Substitutions in a nanobody against Frizzled-3

Target, the FZ domain of human Frizzled-3: HSLFSCEPITLRMCQDLPYNTTFMPNLLNHYDQQTAALAMEPFHPMVNLDCSRDFRPFLCALYAPICMEYGRVTLPCRRLCQRAYSECSKLMEMFGVPWPEDMECSRFPDCDEP

Starting nanobody, numbered sequentially rather than by an antibody scheme: QVQLVESGGGLVQPGGSLRLSCAASGFTFSNYGMTWVRQAPGKGPEWIAVISDSGNRYRTDSTKGRFTISRDNAKNTLYLQMTSLKPEDTALYYCAKPNLYPGSDEYRGPGTQVTVSS

All structures and binding outcomes described here were predicted by computation, and none was measured in an assay.

Mutant 1. The starting binder received Tyr58Leu in CDR2 and Asn99His, Pro102His and Ser104Met in CDR3. Tyr58 had rested against target Cys51 and Leu91, Asn99 had grazed target Met94, Phe95 and Gly96, and the other two had made no lasting contact. The set was predicted to impair binding severely and was dropped. The mutant could not be placed reliably on the target. Loss of the aromatic ring at 58 was a plausible cause, but was not tested alone.

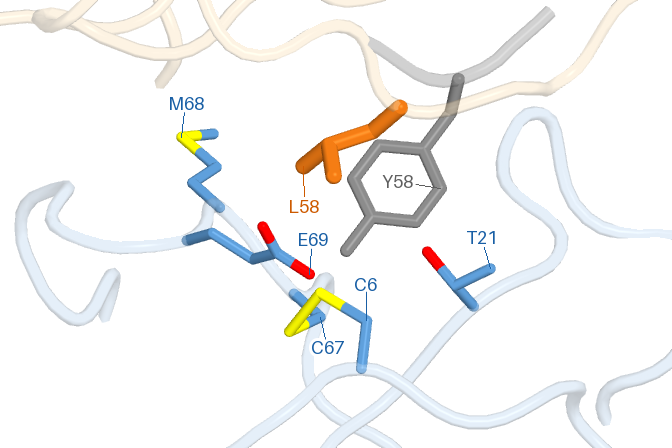
Tyr58Leu, with the earlier binder overlaid on the new pose, showing the old side chain in gray, the new one in orange and target Cys6, Thr21, Cys67, Met68 and Glu69 in blue. Here and below, any dashes link polar atoms that lie close in one sampled model; the text counts only contacts that most of the models share.

Mutant 2. Pro98Lys replaced a CDR3 proline that had lain against target Phe95. This was expected to reduce affinity greatly, and the starting design was retained. No dependable binding mode emerged, perhaps because a charged amine is costly to bury beside a phenyl ring, or because the loop lost the proline's rigidity.

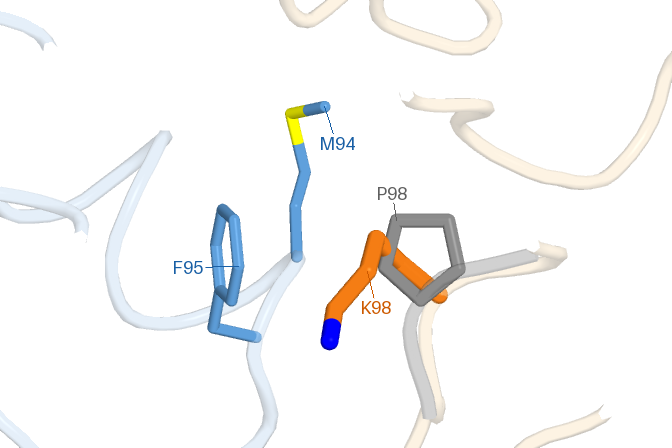
Binder Pro98Lys with target Met94 and Phe95.

Mutant 3. Asn56Glu in CDR2 was paired with Pro98Ile. Asn56 had only brushed target Lys90, while Pro98 had contacted target Phe95. Predicted binding was essentially unchanged, and neither substitution was kept. Glu56 formed a salt bridge with Lys90, Ile98 reached target Met94 as well as Phe95, and binder Val50 and Leu100 added contacts to the same hydrophobic patch. These gains may have been offset as binder Asp61 approached the like-charged target Asp50 and binder Tyr58 left target Cys51.

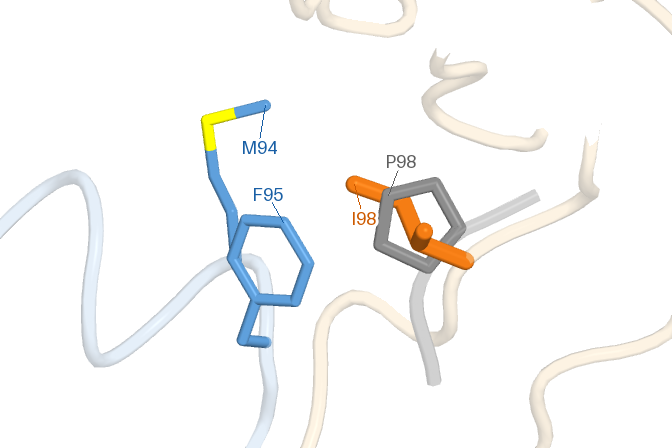
Binder Pro98Ile with target Met94 and Phe95.

Mutant 4. Pro98Leu alone replaced the proline next to target Phe95. The mutant was predicted to bind far more weakly and was set aside. Its position on the target was too uncertain for contacts to explain the result, although a hydrophobic side chain at 98 was evidently not sufficient.

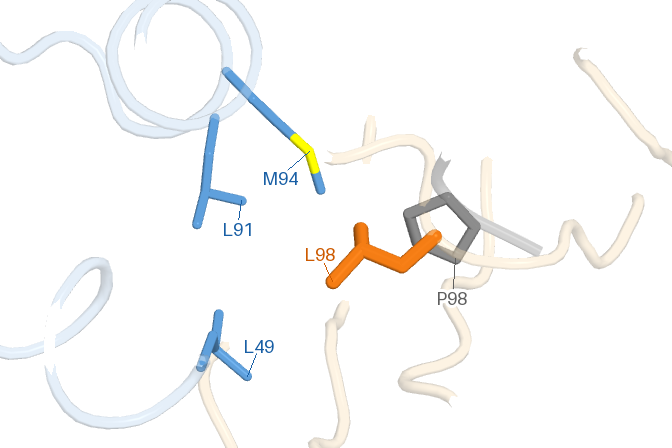
Binder Pro98Leu in overlay, with target Leu49, Leu91 and Met94.

Mutant 5. Pro98Leu was combined with Ser54Asp in CDR2. In the starting design, Pro98 had touched target Phe95 and Ser54 had just reached target Lys90. The pair was predicted to improve binding, and this became the best design so far. Leu98 covered target Met94 and Phe95, binder Val50 also gained Phe95, and binder Pro102 met target Gly96. Only Ser54Asp separated this mutant from mutant 4, so the aspartate mattered, at least alongside Leu98. Attraction to Lys90 may have helped settle the binder, but that contact remained marginal and did not explain so large a difference.

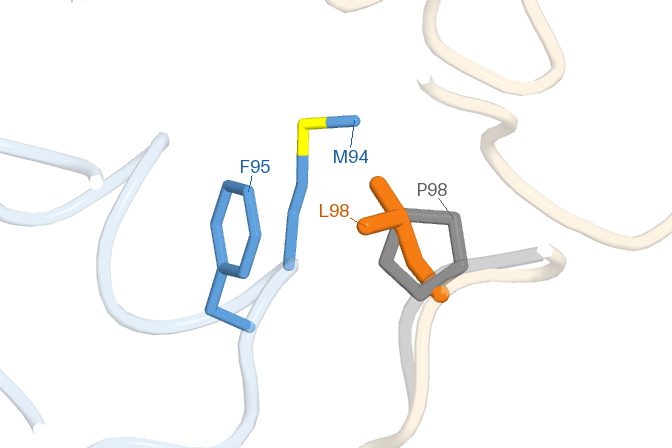
Binder Pro98Leu with target Met94 and Phe95.

Mutant 6. Asn31Asp in CDR1 and Asn99Gly, Leu100Gly and Ser104Val in CDR3 were added to mutant 5. Asn99 had shared a backbone hydrogen bond with target Gly96, Leu100 had skimmed target Glu93 and Gly96, and Asn31 and Ser104 had lacked stable contacts. The predicted effect was neutral, so mutant 5 stood. The backbone of Gly99 bonded to target Met94 instead, the other new residues found no regular partner, and binder Pro102 lost target Gly96 and the target's own Pro98. The loop seemed to have traded one attachment for another.

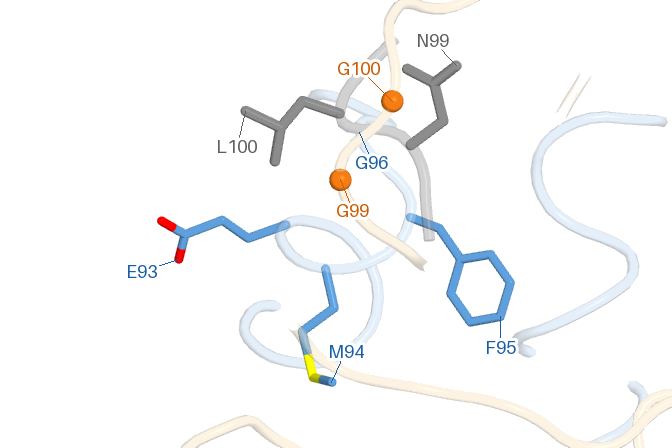
Binder Asn99Gly and Leu100Gly with target Glu93, Met94, Phe95 and Gly96.

Mutant 7. Asn99Leu changed only the residue whose backbone had bonded to target Gly96. Expected affinity stayed about level, and the substitution was not adopted. Leu99 bonded to the backbone of target Met94 and leaned on Phe95 and Gly96, while binder Pro102 again lost its contacts. Hydrogen bonding here used main-chain atoms, which probably explained why asparagine, glycine and leucine were all tolerated.

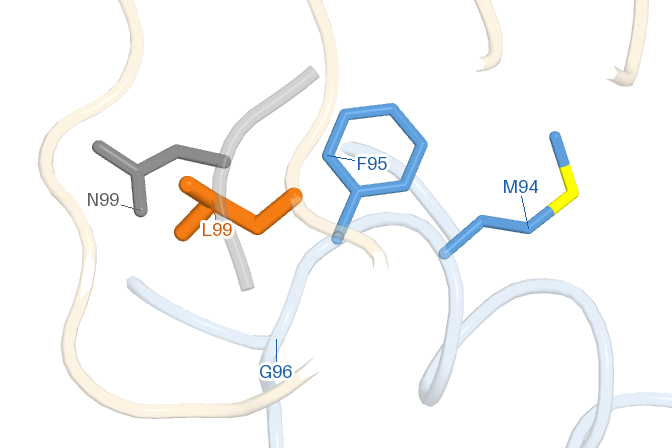
Binder Asn99Leu with target Met94, Phe95 and Gly96.

Mutant 8. Asn56Asp was combined with Gly103Ser, Ser104Val and Asp105Leu in CDR3. Asn56 had lightly touched target Lys90, and the other three had not engaged the target consistently. By the score, this mutant was comparable to mutant 5, which was retained. Asp56 made a salt bridge with Lys90, and Ser103 hydrogen-bonded to the backbone of target Phe95 and Gly96. Losses may have cancelled these gains, since binder Trp47 left target His44 and binder Asn99 and Pro102 both released Gly96.

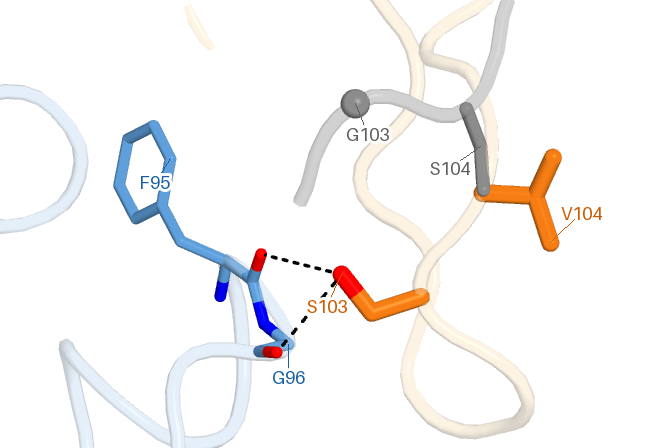
Binder Gly103Ser and Ser104Val in overlay, with target Phe95 and Gly96.

Mutant 9. The substitutions were Asp54Ser, Tyr58Phe, Tyr101Arg and Gly103Ser. Tyr58 had sat against target Leu91 and Met94, Asp54 and Tyr101 had made glancing contacts with target Lys90 and Gly96 respectively, and Gly103 had lacked a steady partner. The predicted effect was strongly negative, and the set was discarded. No trustworthy complex was obtained. Restoring Ser54 alongside Leu98 recreated the combination in mutant 4, a likely cause, though the other substitutions could have contributed.

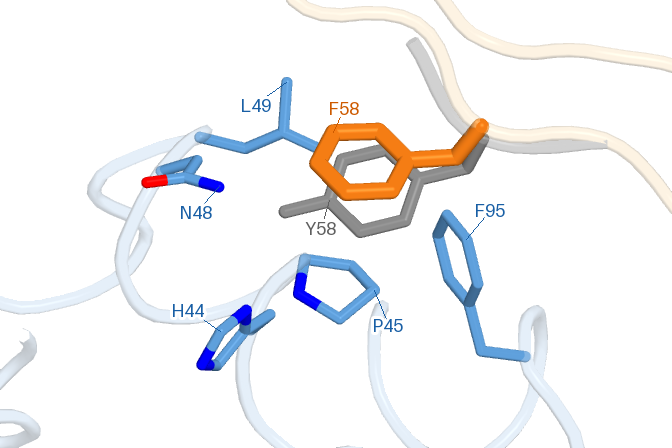
Binder Tyr58Phe in overlay, with target His44, Pro45, Asn48, Leu49 and Phe95.

Mutant 10. Asn56Asp and Arg57Ile in CDR2 were joined by Ser104Val and Glu106Lys in CDR3. Asn56 had grazed target Lys90, and the rest had made no persistent contact. The mutant was predicted to bind slightly more tightly, and all four substitutions passed into the best design so far. Asp56 formed a salt bridge with Lys90, while the other three still did not engage the target. Charge pairing was a reasonable explanation, but it was not isolated, and the same bridge had brought no net gain in mutant 8.

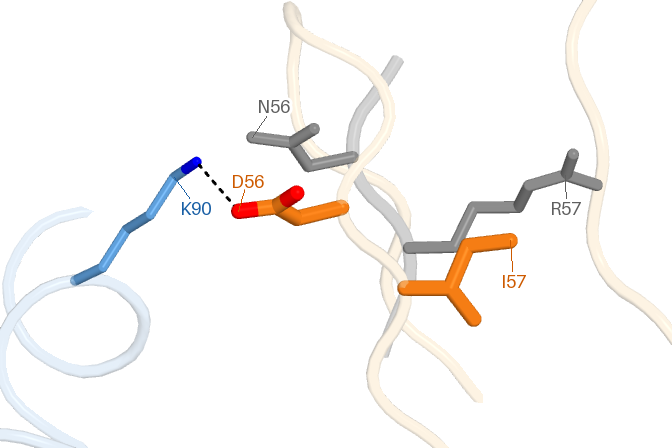
Binder Asn56Asp and Arg57Ile with target Lys90.

Mutant 11. Mutant 10 received Asp56Gln, Tyr58Val, Leu98Tyr and Tyr101Asn. Asp56 had paired with target Lys90, Tyr58 had contacted target Cys51 and Leu91, Leu98 had covered target Met94 and Phe95, and Tyr101 had brushed target Gly96. Together they were expected to reduce affinity sharply, and none was kept. The binder's placement became unreliable. Removing a charge while reshaping two hydrophobic contacts probably disturbed too much at once.

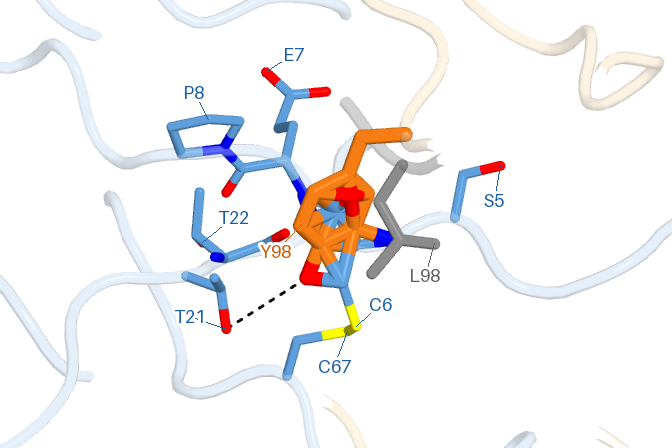
Binder Leu98Tyr in overlay, with target Ser5 to Pro8, Thr21, Thr22 and Cys67.

Mutant 12. Tyr58Phe and Gly103Ser were made together. Tyr58 had lain against target Cys51 and Leu91, and Gly103 had shared a backbone hydrogen bond with target Gly96. Little change in binding was predicted, leaving mutant 10 in place. Phe58 kept both contacts, suggesting that the ring mattered more than the hydroxyl. Ser103 only skimmed target Phe95 and Gly96, and binder Asn99 lost a backbone bond to target Met94, while binder Tyr101 and Val104 gained target Pro98 and Pro42 respectively.

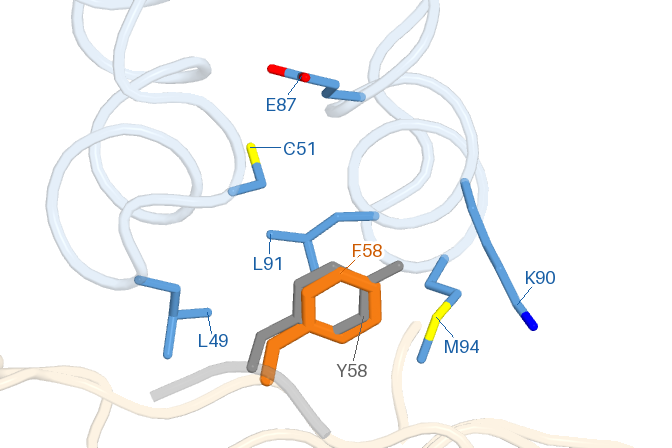
Binder Tyr58Phe with target Leu49, Cys51, Glu87, Lys90, Leu91 and Met94.

Mutant 13. Arg59Leu altered a CDR2 residue in faint contact with target Leu49. The mutant was probably inferior by the score and was not carried forward. Leu59 touched Leu49 just as faintly. In the binder framework, Thr60 lost its hydrogen bond to the backbone of target Asn48 and instead rested on Asn48 and Leu49, while binder Glu46 also met Asn48. The added packing may not have repaid the lost bond.

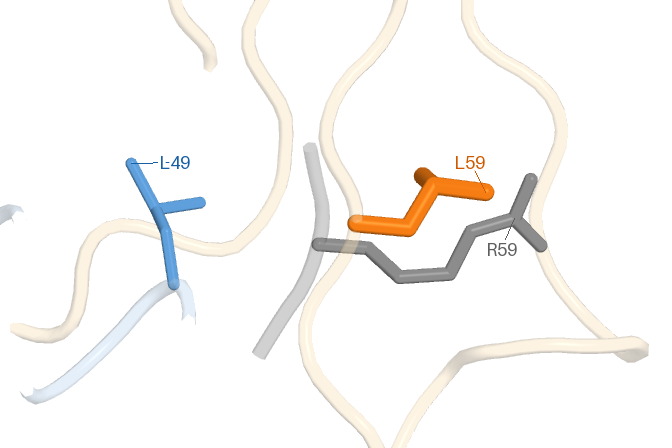
Binder Arg59Leu with target Leu49.

Mutant 14. Leu100Gly removed a CDR3 side chain that had no stable target contact in mutant 10. The substitution was expected to enhance affinity, making this the best design so far. Gly100 took over from binder Asn99 the backbone hydrogen bond to target Met94. Glycine allows backbone angles that leucine disfavors, so the loop may have fitted with less strain. Context seemed to matter, since the same substitution had accompanied no gain in mutant 6.

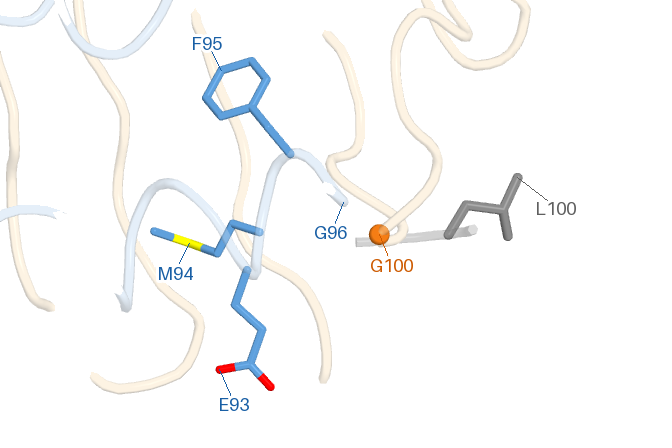
Binder Leu100Gly with target Glu93, Met94, Phe95 and Gly96.

Mutant 15. Val50Ile, Tyr58Trp, Arg59Glu and Gly100Met were introduced into mutant 14. Val50, in CDR2, had nestled among target Leu49, Leu91, Met94 and Phe95, and Tyr58 had contacted target Cys51, Leu91 and Met94. Arg59 had grazed Leu49, and Gly100 had bonded to Met94. The combination was predicted to impair binding greatly and was rejected. Ile50 lost Met94, Trp58 exchanged Cys51 for target Lys90, and binder Asp56 no longer lay against that lysine. Met100 lacked the backbone bond, and Glu59 remained peripheral. The larger side chains may have crowded a close fit, though none could be blamed individually.

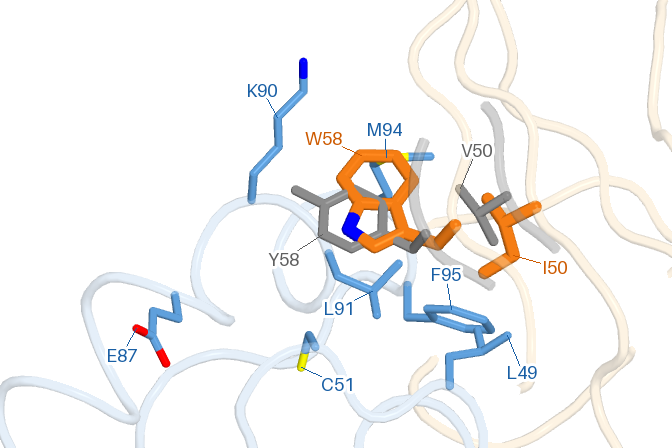
Binder Tyr58Trp and Val50Ile with target Leu49, Cys51, Glu87, Lys90, Leu91, Met94 and Phe95.

Mutant 16. Asp56Glu, Asn99Gly, Gly103Ala and Asp105Leu were combined. Asp56 had lain against target Lys90 in a salt bridge, Asn99 had just reached target Met94, and the others had made no regular contact. Predicted affinity hardly moved, and the set was not kept. Glu56 preserved the salt bridge. Binder Trp47 lost target His44 and binder Gly100 lost its bond to Met94, possibly balanced by new contacts from binder Tyr101 and Val104 to target Gly96 and Phe95 respectively.

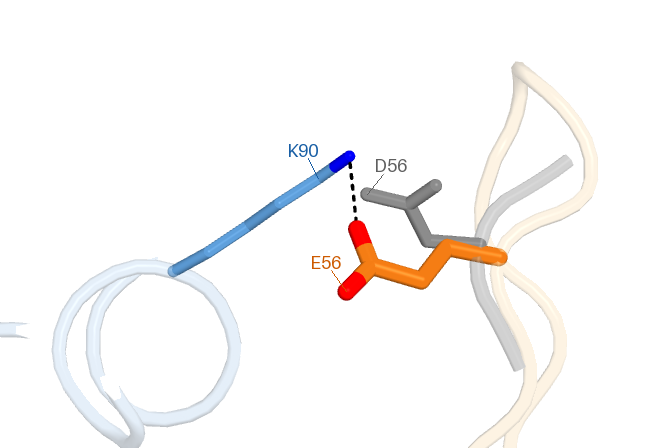
Binder Asp56Glu with target Lys90.

Mutant 14 was the best design overall and was predicted to bind far more tightly than the start, with moderate confidence in its modelled interface. It carried Ser54Asp, Asn56Asp, Arg57Ile, Pro98Leu, Leu100Gly, Ser104Val and Glu106Lys.

Final sequence: QVQLVESGGGLVQPGGSLRLSCAASGFTFSNYGMTWVRQAPGKGPEWIAVISDDGDIYRTDSTKGRFTISRDNAKNTLYLQMTSLKPEDTALYYCAKLNGYPGVDKYRGPGTQVTVSS

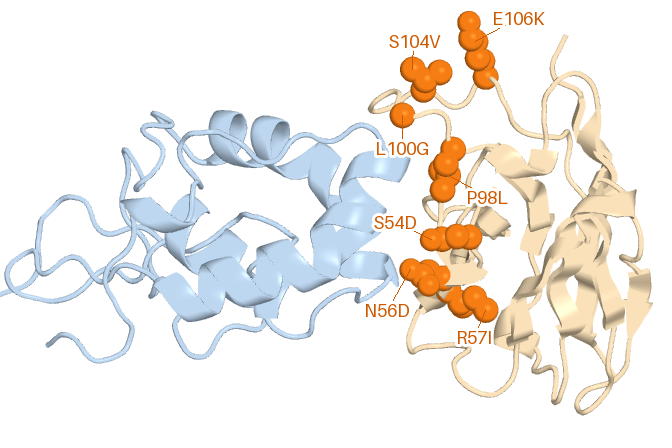
The whole final complex, with the target in pale blue, the binder in pale orange and side chains that differ from the start as orange spheres.

The predictions favored a binder that covered the target's hydrophobic helical surface at Leu49, Leu91, Met94 and Phe95. Binder Trp47, Val50, Ser52, Tyr58 and Leu98 supplied that cover, although Trp47 and Ser52 were never varied. A compact side chain at 50, tyrosine or phenylalanine at 58, and an aliphatic residue at 98 appeared suitable, the last only when accompanied by an acidic residue near target Lys90. Binder Asp54 and Asp56 both formed salt bridges with that lysine in the final model, and glutamate was tolerated at 56. The predictions also favored glycine at binder position 100, next to the backbone of target Met94, and probably the hydrogen bond from binder Thr60 to target Asn48.

They disfavored lysine at binder position 98, Leu98 without Asp54, and probably leucine at 59. Leucine, valine or tryptophan at 58, isoleucine at 50, tyrosine at 98 and methionine at 100 appeared only in combinations predicted to bind far more weakly, so each remained suspect without being isolated. Extra CDR3 contacts often came at the expense of others and did not by themselves improve predicted binding.